The target was LexA from Roseobacteraceae, the self-cleaving transcriptional repressor of the bacterial SOS response. Its site combined short strands, loops and neighbouring helical residues, presenting nonpolar side chains interspersed with polar and charged ones.

Target sequence: MDVDWFKKQQKIKDVTADKIAAEMGRARSAVSRIYSGEQKMSLDWARAFARALDLSLDEVLSHAGVLGEQDAKTVTPSLSDGDASPYKVHGDASNHRQLQIIEAMGGGRSGVEIWQVREPSLAFMGYMPGDAIAVDAHQSELTKAGDVVLAQIYEHSGGRARTILRRHEPPVLVAASPNPDDARTYVVDHNNVVIRGKVIASWRLQ

Starting minibinder, 82 residues: SRYEEELRRKAEKMFYEVMKAYLGLYGDLSEEELRRLMREFLEILRRKGIPPYRRAAFDALMEFLREIARRLREEARRRAGQ

This is the structural model for those sequences.
């Protein structure tokens, strides 16, 4: 983590550690622990820094040293093409109804993110491309048989992480897809195949 | 219909891949043994009237595979106890 760069951004933007910690509902000491390395820069913390300092998340992650050197040299890691992608809210009137549903489904709770289904990996379980799903990262280690999860696959060295949508059947992640090419079963190993969150809700708008 | 036949075939291929990956964790099964288990499972679905491309078929598959895995684990214990 390039702490000097972050402190420079604080000075340039006139943003205190208190203001950064407030984005997470925490005391300034949490930011001090991140700067000292006593606490890891989580994705939630990276978002808090980005909001408070008016920086892009990519800039924050780059200076936090979250990514390996080979990732930094080849391609800026992005949300990969995969079975789902983060839901993007477009600024038009049709989004009002979607935003109300997101709030009702827990989208305002800590650790809950909204994603959109992109591939038919769980079509036989009723998850269709275009569906919205609420994903709770705080439940990633609490999933059990039958739960639907988002996971990330880290292909051997130099590969980008790929996001998959699967049914958890410990110790495996299984698909339910009409497309056999997108239907590979994975073994959860907490290294190359990592559960990132539990799907806690899904919905479809006309 | 041709559409339903195609969905059936895709679901059955999916069942085989799940079965192979799951049971492979608990024992060394030949392709012949896996195909026999697949035929047995598909017959269960047929008798219950469950189309393979339904959620209920996937639930039934996992129940079936858990039972087979239980038997494989018991067999492995017996061999280790010799």
């Amino acid at each position: 983590m390039d702490v000097d760069w972050f402190k420079k951004q604080q000075k340039i933007k006139d943003v205190t550690a208190d203001k950064i910690a407030a984005e997470m509902g925490r005391a300034r000491s949490a930011v001090s622990r991140i700067y000292s390395g006593e606490q890891k820069m989580s994705l939630d913390w990276a978002r808090a820094f980005a909001r408070a300092l008016d920086l892009s998340l990519d800039e924050v992650l780059s200076h936090a040293g979250v990514l390996g050197e080979q990732d930094a040299k080849t391609v800026t890691p992005s949300l990969s093409d995969g079975d789902a992608s983060p839901y993007k809210v477009h600024g038009d009137a049709s989004n009002h109804r979607q935003l109300q549903i997101i709030e009702a489904m827990g989208g305002g709770r800590s650790g809950v993110e909204i994603w959109q289904v992109r591939e038919p990996s769980l079509a036989f379980m009723g998850y269709m491309p275009g569906d919205a799903i609420a994903v709770d990262a705080h439940q990633s280690e609490l999933t059990k048989a039958g739960d639907v999860v988002l996971a990330q696959i880290y292909e051997h060295s130099g590969g980008r992480a790929r996001t998959i949508l699967r049914r958890h059947e410990p110790p495996v992640l299984v698909a339910a897809s009409p497309n056999p090419d997108d239907a590979r079963t994975y073994v959860v190993d907490h290294n190359n195949v990592v559960i990132r969150g539990k799907v806690i809700a899904s919905w479809r708008l006309q | 219909s041709r559409y339903e036949e195609e969905l059936r075939r895709k679901a059955e291929k999916m069942f085989y891949e799940v079965m192979k990956a799951y049971l492979g964790l608990y024992g060394d099964l030949s392709e012949e043994e896996l195909r026999r288990l697949m035929r047995e499972f598909l017959e269960i679905l047929r008798r219950k009237g469950i189309p393979p491309y339904r959620r209920a078929a996937f639930d039934a598959l996992m129940e079936f595979l858990r039972e087979i895995a239980r038997r494989l684990r018991e067999e492995a214990r017996r061999r280790a106890g010799q």

All structures and binding effects described here were computed rather than measured. At the start, the binder's first helix lay along target residues including F124, P178, V174 and T185, while its third helix formed salt bridges with target R167 and E169. Each trial modified the running best, initially this starting design.

In trial 1, K10L+Y22F was predicted to harm binding. In the first helix, K10 had rested against target P178 and Y22 against target V172. The variant could not be placed confidently on the target, and the effects of losing the lysine charge and the tyrosine hydroxyl could not be separated.

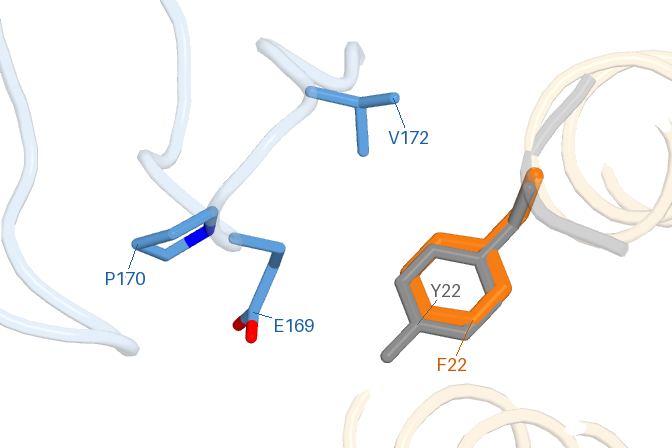
Y22F is shown near target E169, P170 and V172, with the old side chain gray, the new one orange and target residues blue. Throughout, dashed lines are the polar contacts of just the one model drawn; some don't hold up in repeat predictions, and the text doesn't count them.

With F58S+R66W, trial 2 ranked far below the running best in predicted binding. In the third helix, F58 had covered target A176 and R66 had paired with target E169. No reliable pose remained, plausibly because an aromatic contact and a salt bridge were removed together.

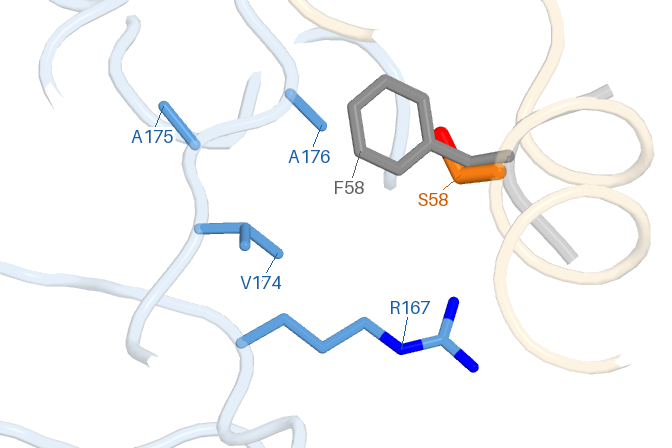
F58S is shown with target R167, V174, A175 and A176.

Trial 3 evaluated Y26N, which was predicted to bind more weakly than the running best. Y26, in the first helix, had only grazed target P171, yet asparagine left the complex without a dependable arrangement. So light a contact did not explain the loss.

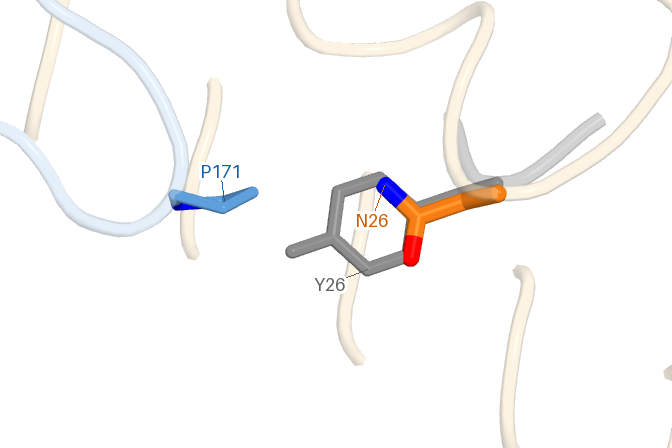
Y26N is shown beside target P171.

For modelled binding, L7H+R55Y in trial 4 was very harmful. Binder L7 had met target F124, and R55, in the third helix, had lain against target M125 near the like-charged target R167. Any relief of repulsion was apparently outweighed, as no confident pose emerged, but either substitution could have been responsible.

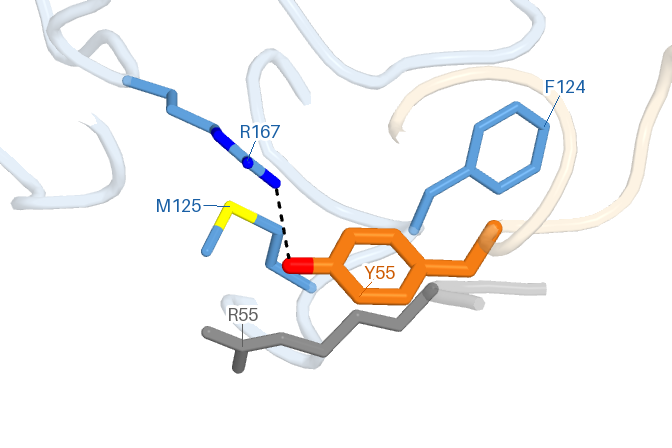
R55Y is shown with target F124, M125 and R167.

With V18T, trial 5 fell below the running best in predicted binding. V18 had packed from the first helix against target V174. Threonine kept the branched shape while exchanging a methyl for a hydroxyl, but the uncertain pose left no new contacts to interpret.

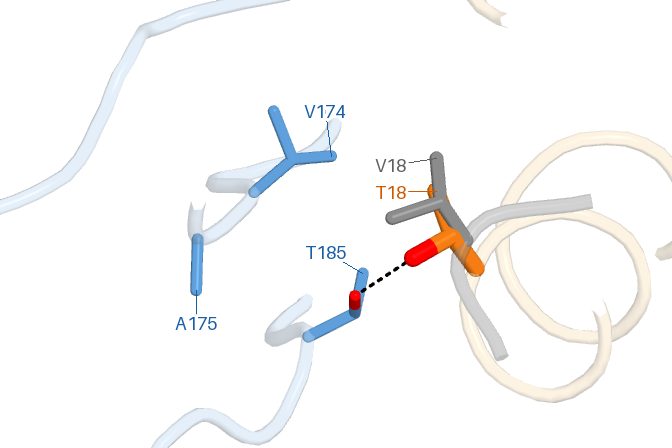
V18T is shown with target V174, A175 and T185.

Trial 6 evaluated K10I+M62F, which was predicted to bind more strongly and became the running best. I10 kept the contact with target P178, while F62, in the third helix, retained target E169 and reached V174, which binder V18 relinquished. Binder M14 and E17 gained contacts with target D182 and A183, respectively. Isoleucine plausibly suited the proline ring, and phenylalanine the nonpolar strand surface, although neither could be credited alone.

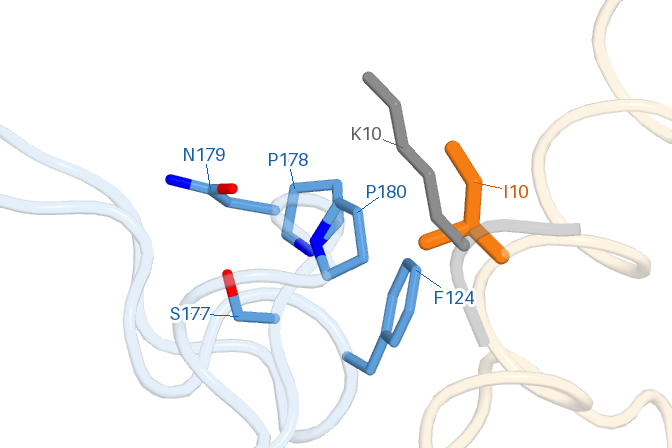
K10I is shown with target F124 and the loop from S177 to P180.

In trial 7, E17L was harmful to computed binding. This first-helix leucine kept the contact with target A183 and added P180, while binder M14 lost target A176. The added nonpolar contact apparently did not compensate for that change or for the missing charge.

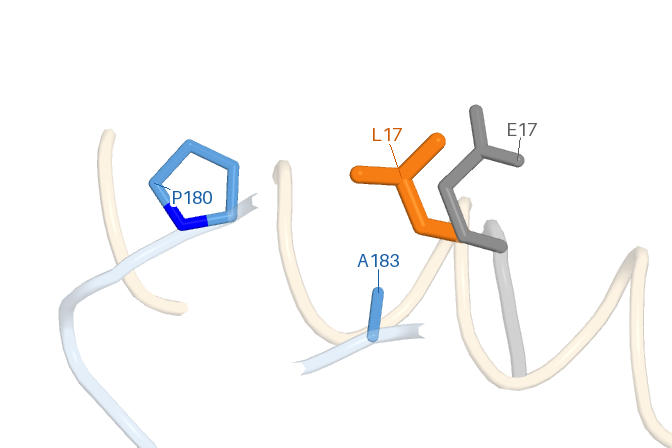
E17L is shown with target P180 and A183.

With D59Y, trial 8 ranked far below the running best as a predicted binder. The substitution removed the third helix's salt bridge to target R167, and no trustworthy pose survived. A compact carboxylate seemed much better suited to that arginine than a bulky neutral ring.

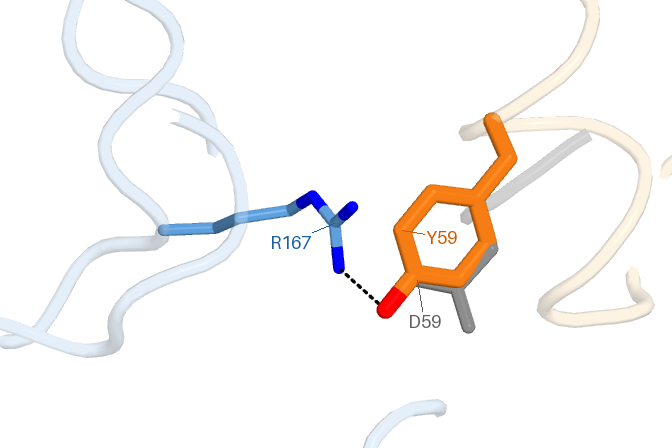
D59Y is shown beside target R167.

Trial 9 tested A21T, which was expected to bind more strongly and was carried forward. Like alanine, threonine in this first-helix position rested on target T185. Elsewhere, binder V18 regained target V174, F62 reached target V172, and R55 formed a hydrogen bond to the backbone of target M125. Binder M14 lost target A175 and D182, and E17 lost target A183. The larger side chain may have reseated the interface.

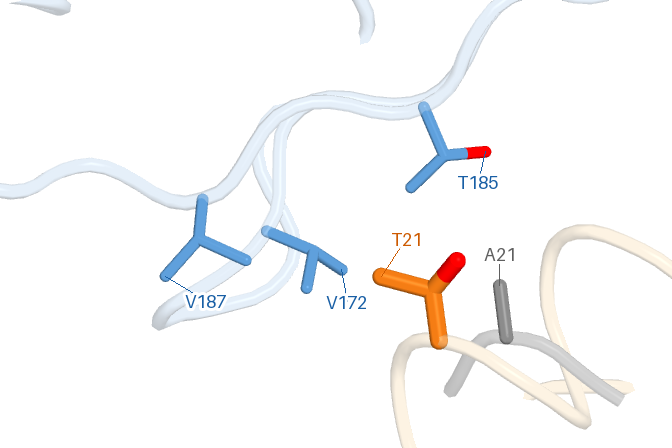
A21T is shown with target V172, T185 and V187.

Repeated on this background in trial 10, E17L was again predicted to be harmful. Neither glutamate nor leucine touched the target consistently, so the contacts offered no explanation.

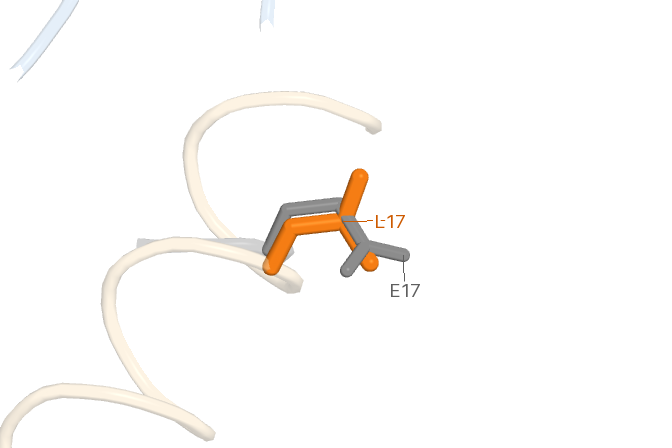
E17L is shown with no target residue near enough to draw.

With V18S, trial 11 rose above the running best in predicted binding and replaced it. Packing against target V174 gave way to hydrogen bonding with target T185, through both the serine's backbone and its side chain. Binder M14 also recovered target A175 and D182. A small hydroxyl-bearing residue probably let the helix settle closely against the target threonine.

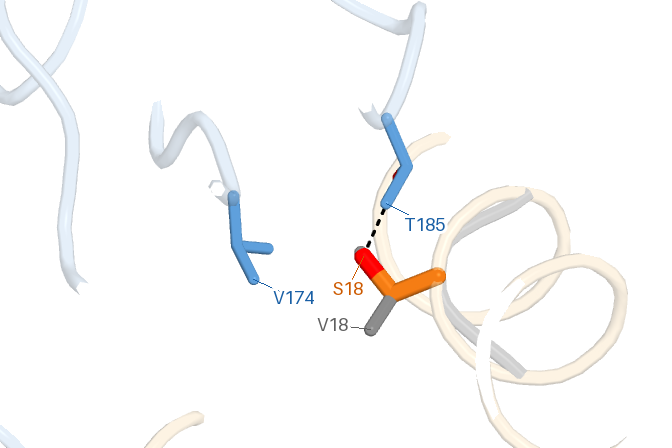
V18S is shown with target V174 and T185, the old binder laid onto the new pose.

Trial 12 evaluated the reversion T21A, which was predicted to bind more weakly. Alanine still touched target T185, but binder S18 lost its side-chain hydrogen bond to that residue and L7 lost target P178. This suggested that T21 helped hold the first helix in position.

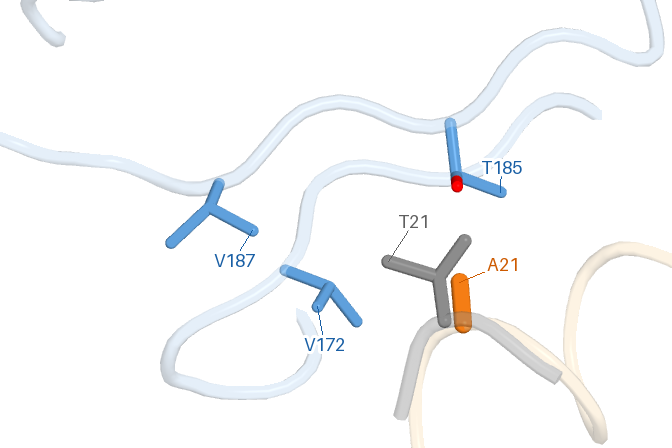
T21A is shown with target V172, T185 and V187.

For predicted binding, Y26W in trial 13 was detrimental. Tyrosine had brushed target R47, L57, P170 and P171, whereas tryptophan settled against P171, and binder L25 gained target V187. Firmer local packing thus brought no benefit, for reasons the contacts left unclear.

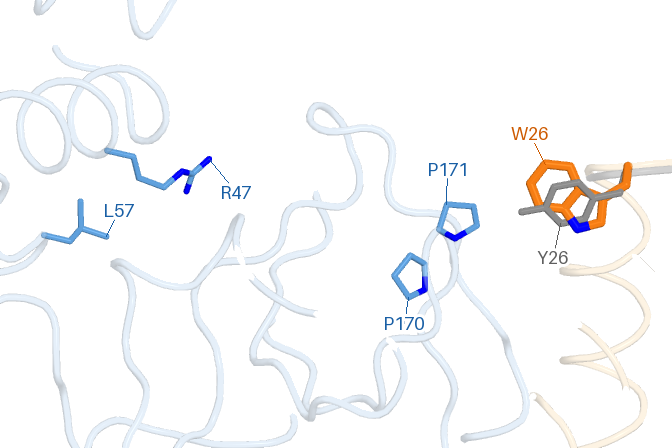
Y26W is shown with target R47, L57, P170 and P171.

With K13E+E17L, trial 14 ranked far below the running best in computed binding. Both first-helix residues had packed against target A183. E13 made no lasting contact, L17 only skimmed target A183 and T185, and binder M14 lost target D182. Reversing a charge near that aspartate may have compounded the cost already seen for E17L.

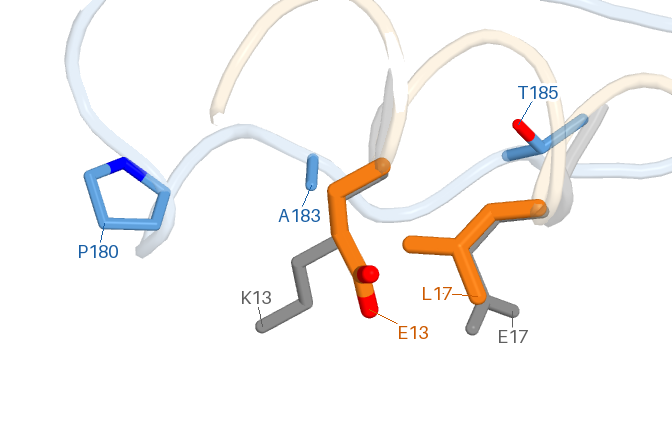
K13E+E17L is shown with target P180, A183 and T185.

Trial 15 evaluated F58W, which was predicted to bind about as strongly as the running best and was not retained. Tryptophan kept the contact with target A176 and exchanged target F124 for R167, suggesting that either aromatic ring could serve here.

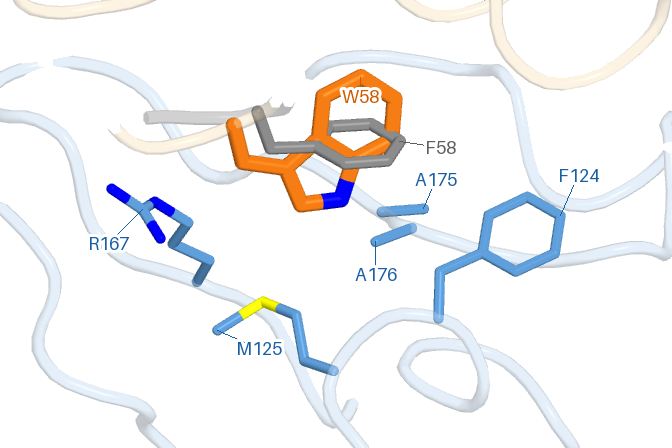
F58W is shown with target F124, M125, R167, A175 and A176.

In trial 16, S18T was harmful to modelled binding. Threonine retained a side-chain hydrogen bond to target T185 and touched target V174, but lost the backbone hydrogen bond. Its branching, shared with valine, may have hindered the approach that serine allowed.

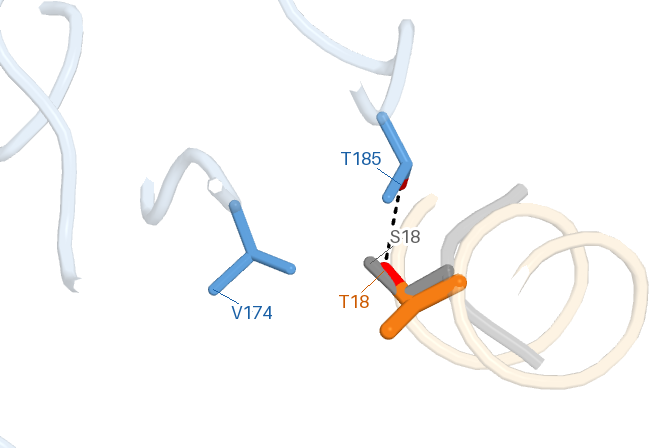
S18T is shown with target V174 and T185.

With K13E+S18T, trial 17 stood below the running best in predicted binding. T18 again traded the backbone hydrogen bond for contact with target V174, and E13 lost the lysine's contact with target A183. Because S18T was unfavorable alone, the share due to K13E remained uncertain.

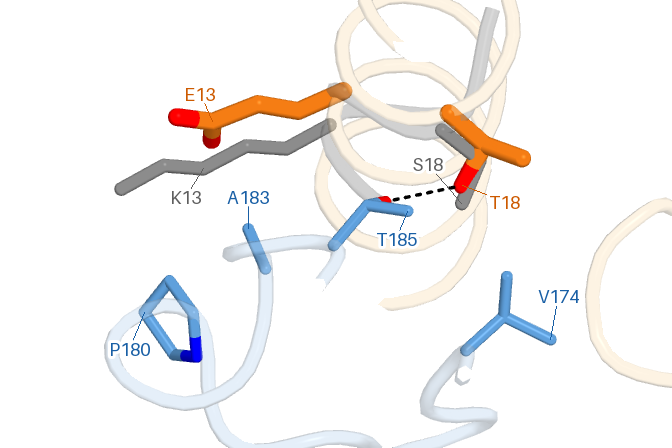
K13E+S18T is shown with target V174, P180, A183 and T185.

Trial 18 evaluated I10L+E17L, which was predicted to bind far more weakly. I10 had spanned target P178 and P180, whereas L10 met target F124 and P178. L17 stayed against target A183, but binder L7 lost target P178 and M14 lost target S177 and D182. Leucine's different branching may have disturbed packing along this loop, although E17L probably contributed to the decline.

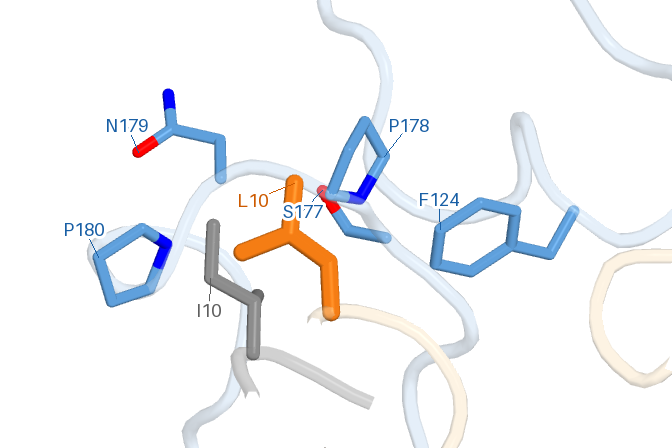
I10L is shown with target F124 and the loop from S177 to P180.

The best design overall came from trial 11. It carried K10I+V18S+A21T+M62F, had a confidently modelled interface, and ranked far above the start in predicted binding.

Final sequence: SRYEEELRRIAEKMFYESMKTYLGLYGDLSEEELRRLMREFLEILRRKGIPPYRRAAFDALFEFLREIARRLREEARRRAGQ

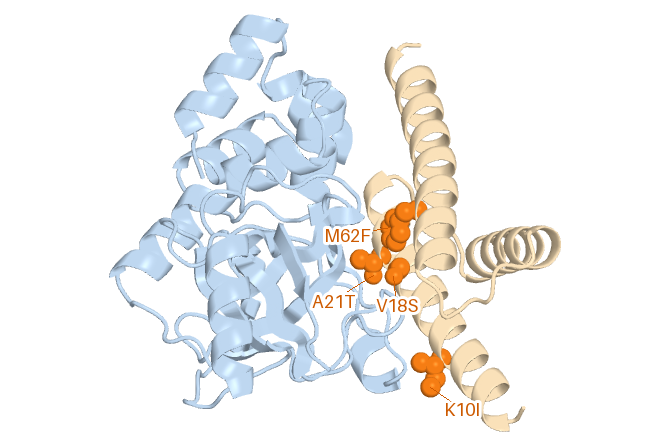
The final complex is shown with the target pale blue, the binder pale orange and side chains that differ from the start as orange spheres.

The predictions favored a binder whose first helix laid nonpolar side chains along the target's loops: L7 and A11 against target F124, I10 across target P178 and P180, and M14 against target A175, S177, D182 and A183. Farther along, they favored a small serine at binder position 18, hydrogen bonded to target T185 and supported by T21, with binder Y22 and L25 covering target V172 and P171. On the third helix, the preferred design had aromatic rings at positions 58 and 62, R55 hydrogen bonded to the target backbone at F124 and M125, and D59 and R66 paired with target R167 and E169.

The predictions disfavored leucine at binder position 17, threonine at 18, asparagine or tryptophan at 26, and especially tyrosine in place of D59. Replacing binder L7, K13, Y22, R55 or R66, or shrinking F58 to serine, also fared poorly, though each was tested only alongside another substitution. Added bulk alone was no reliable guide, and the best computed fit combined nonpolar packing with well-placed hydrogen bonds and complementary charges.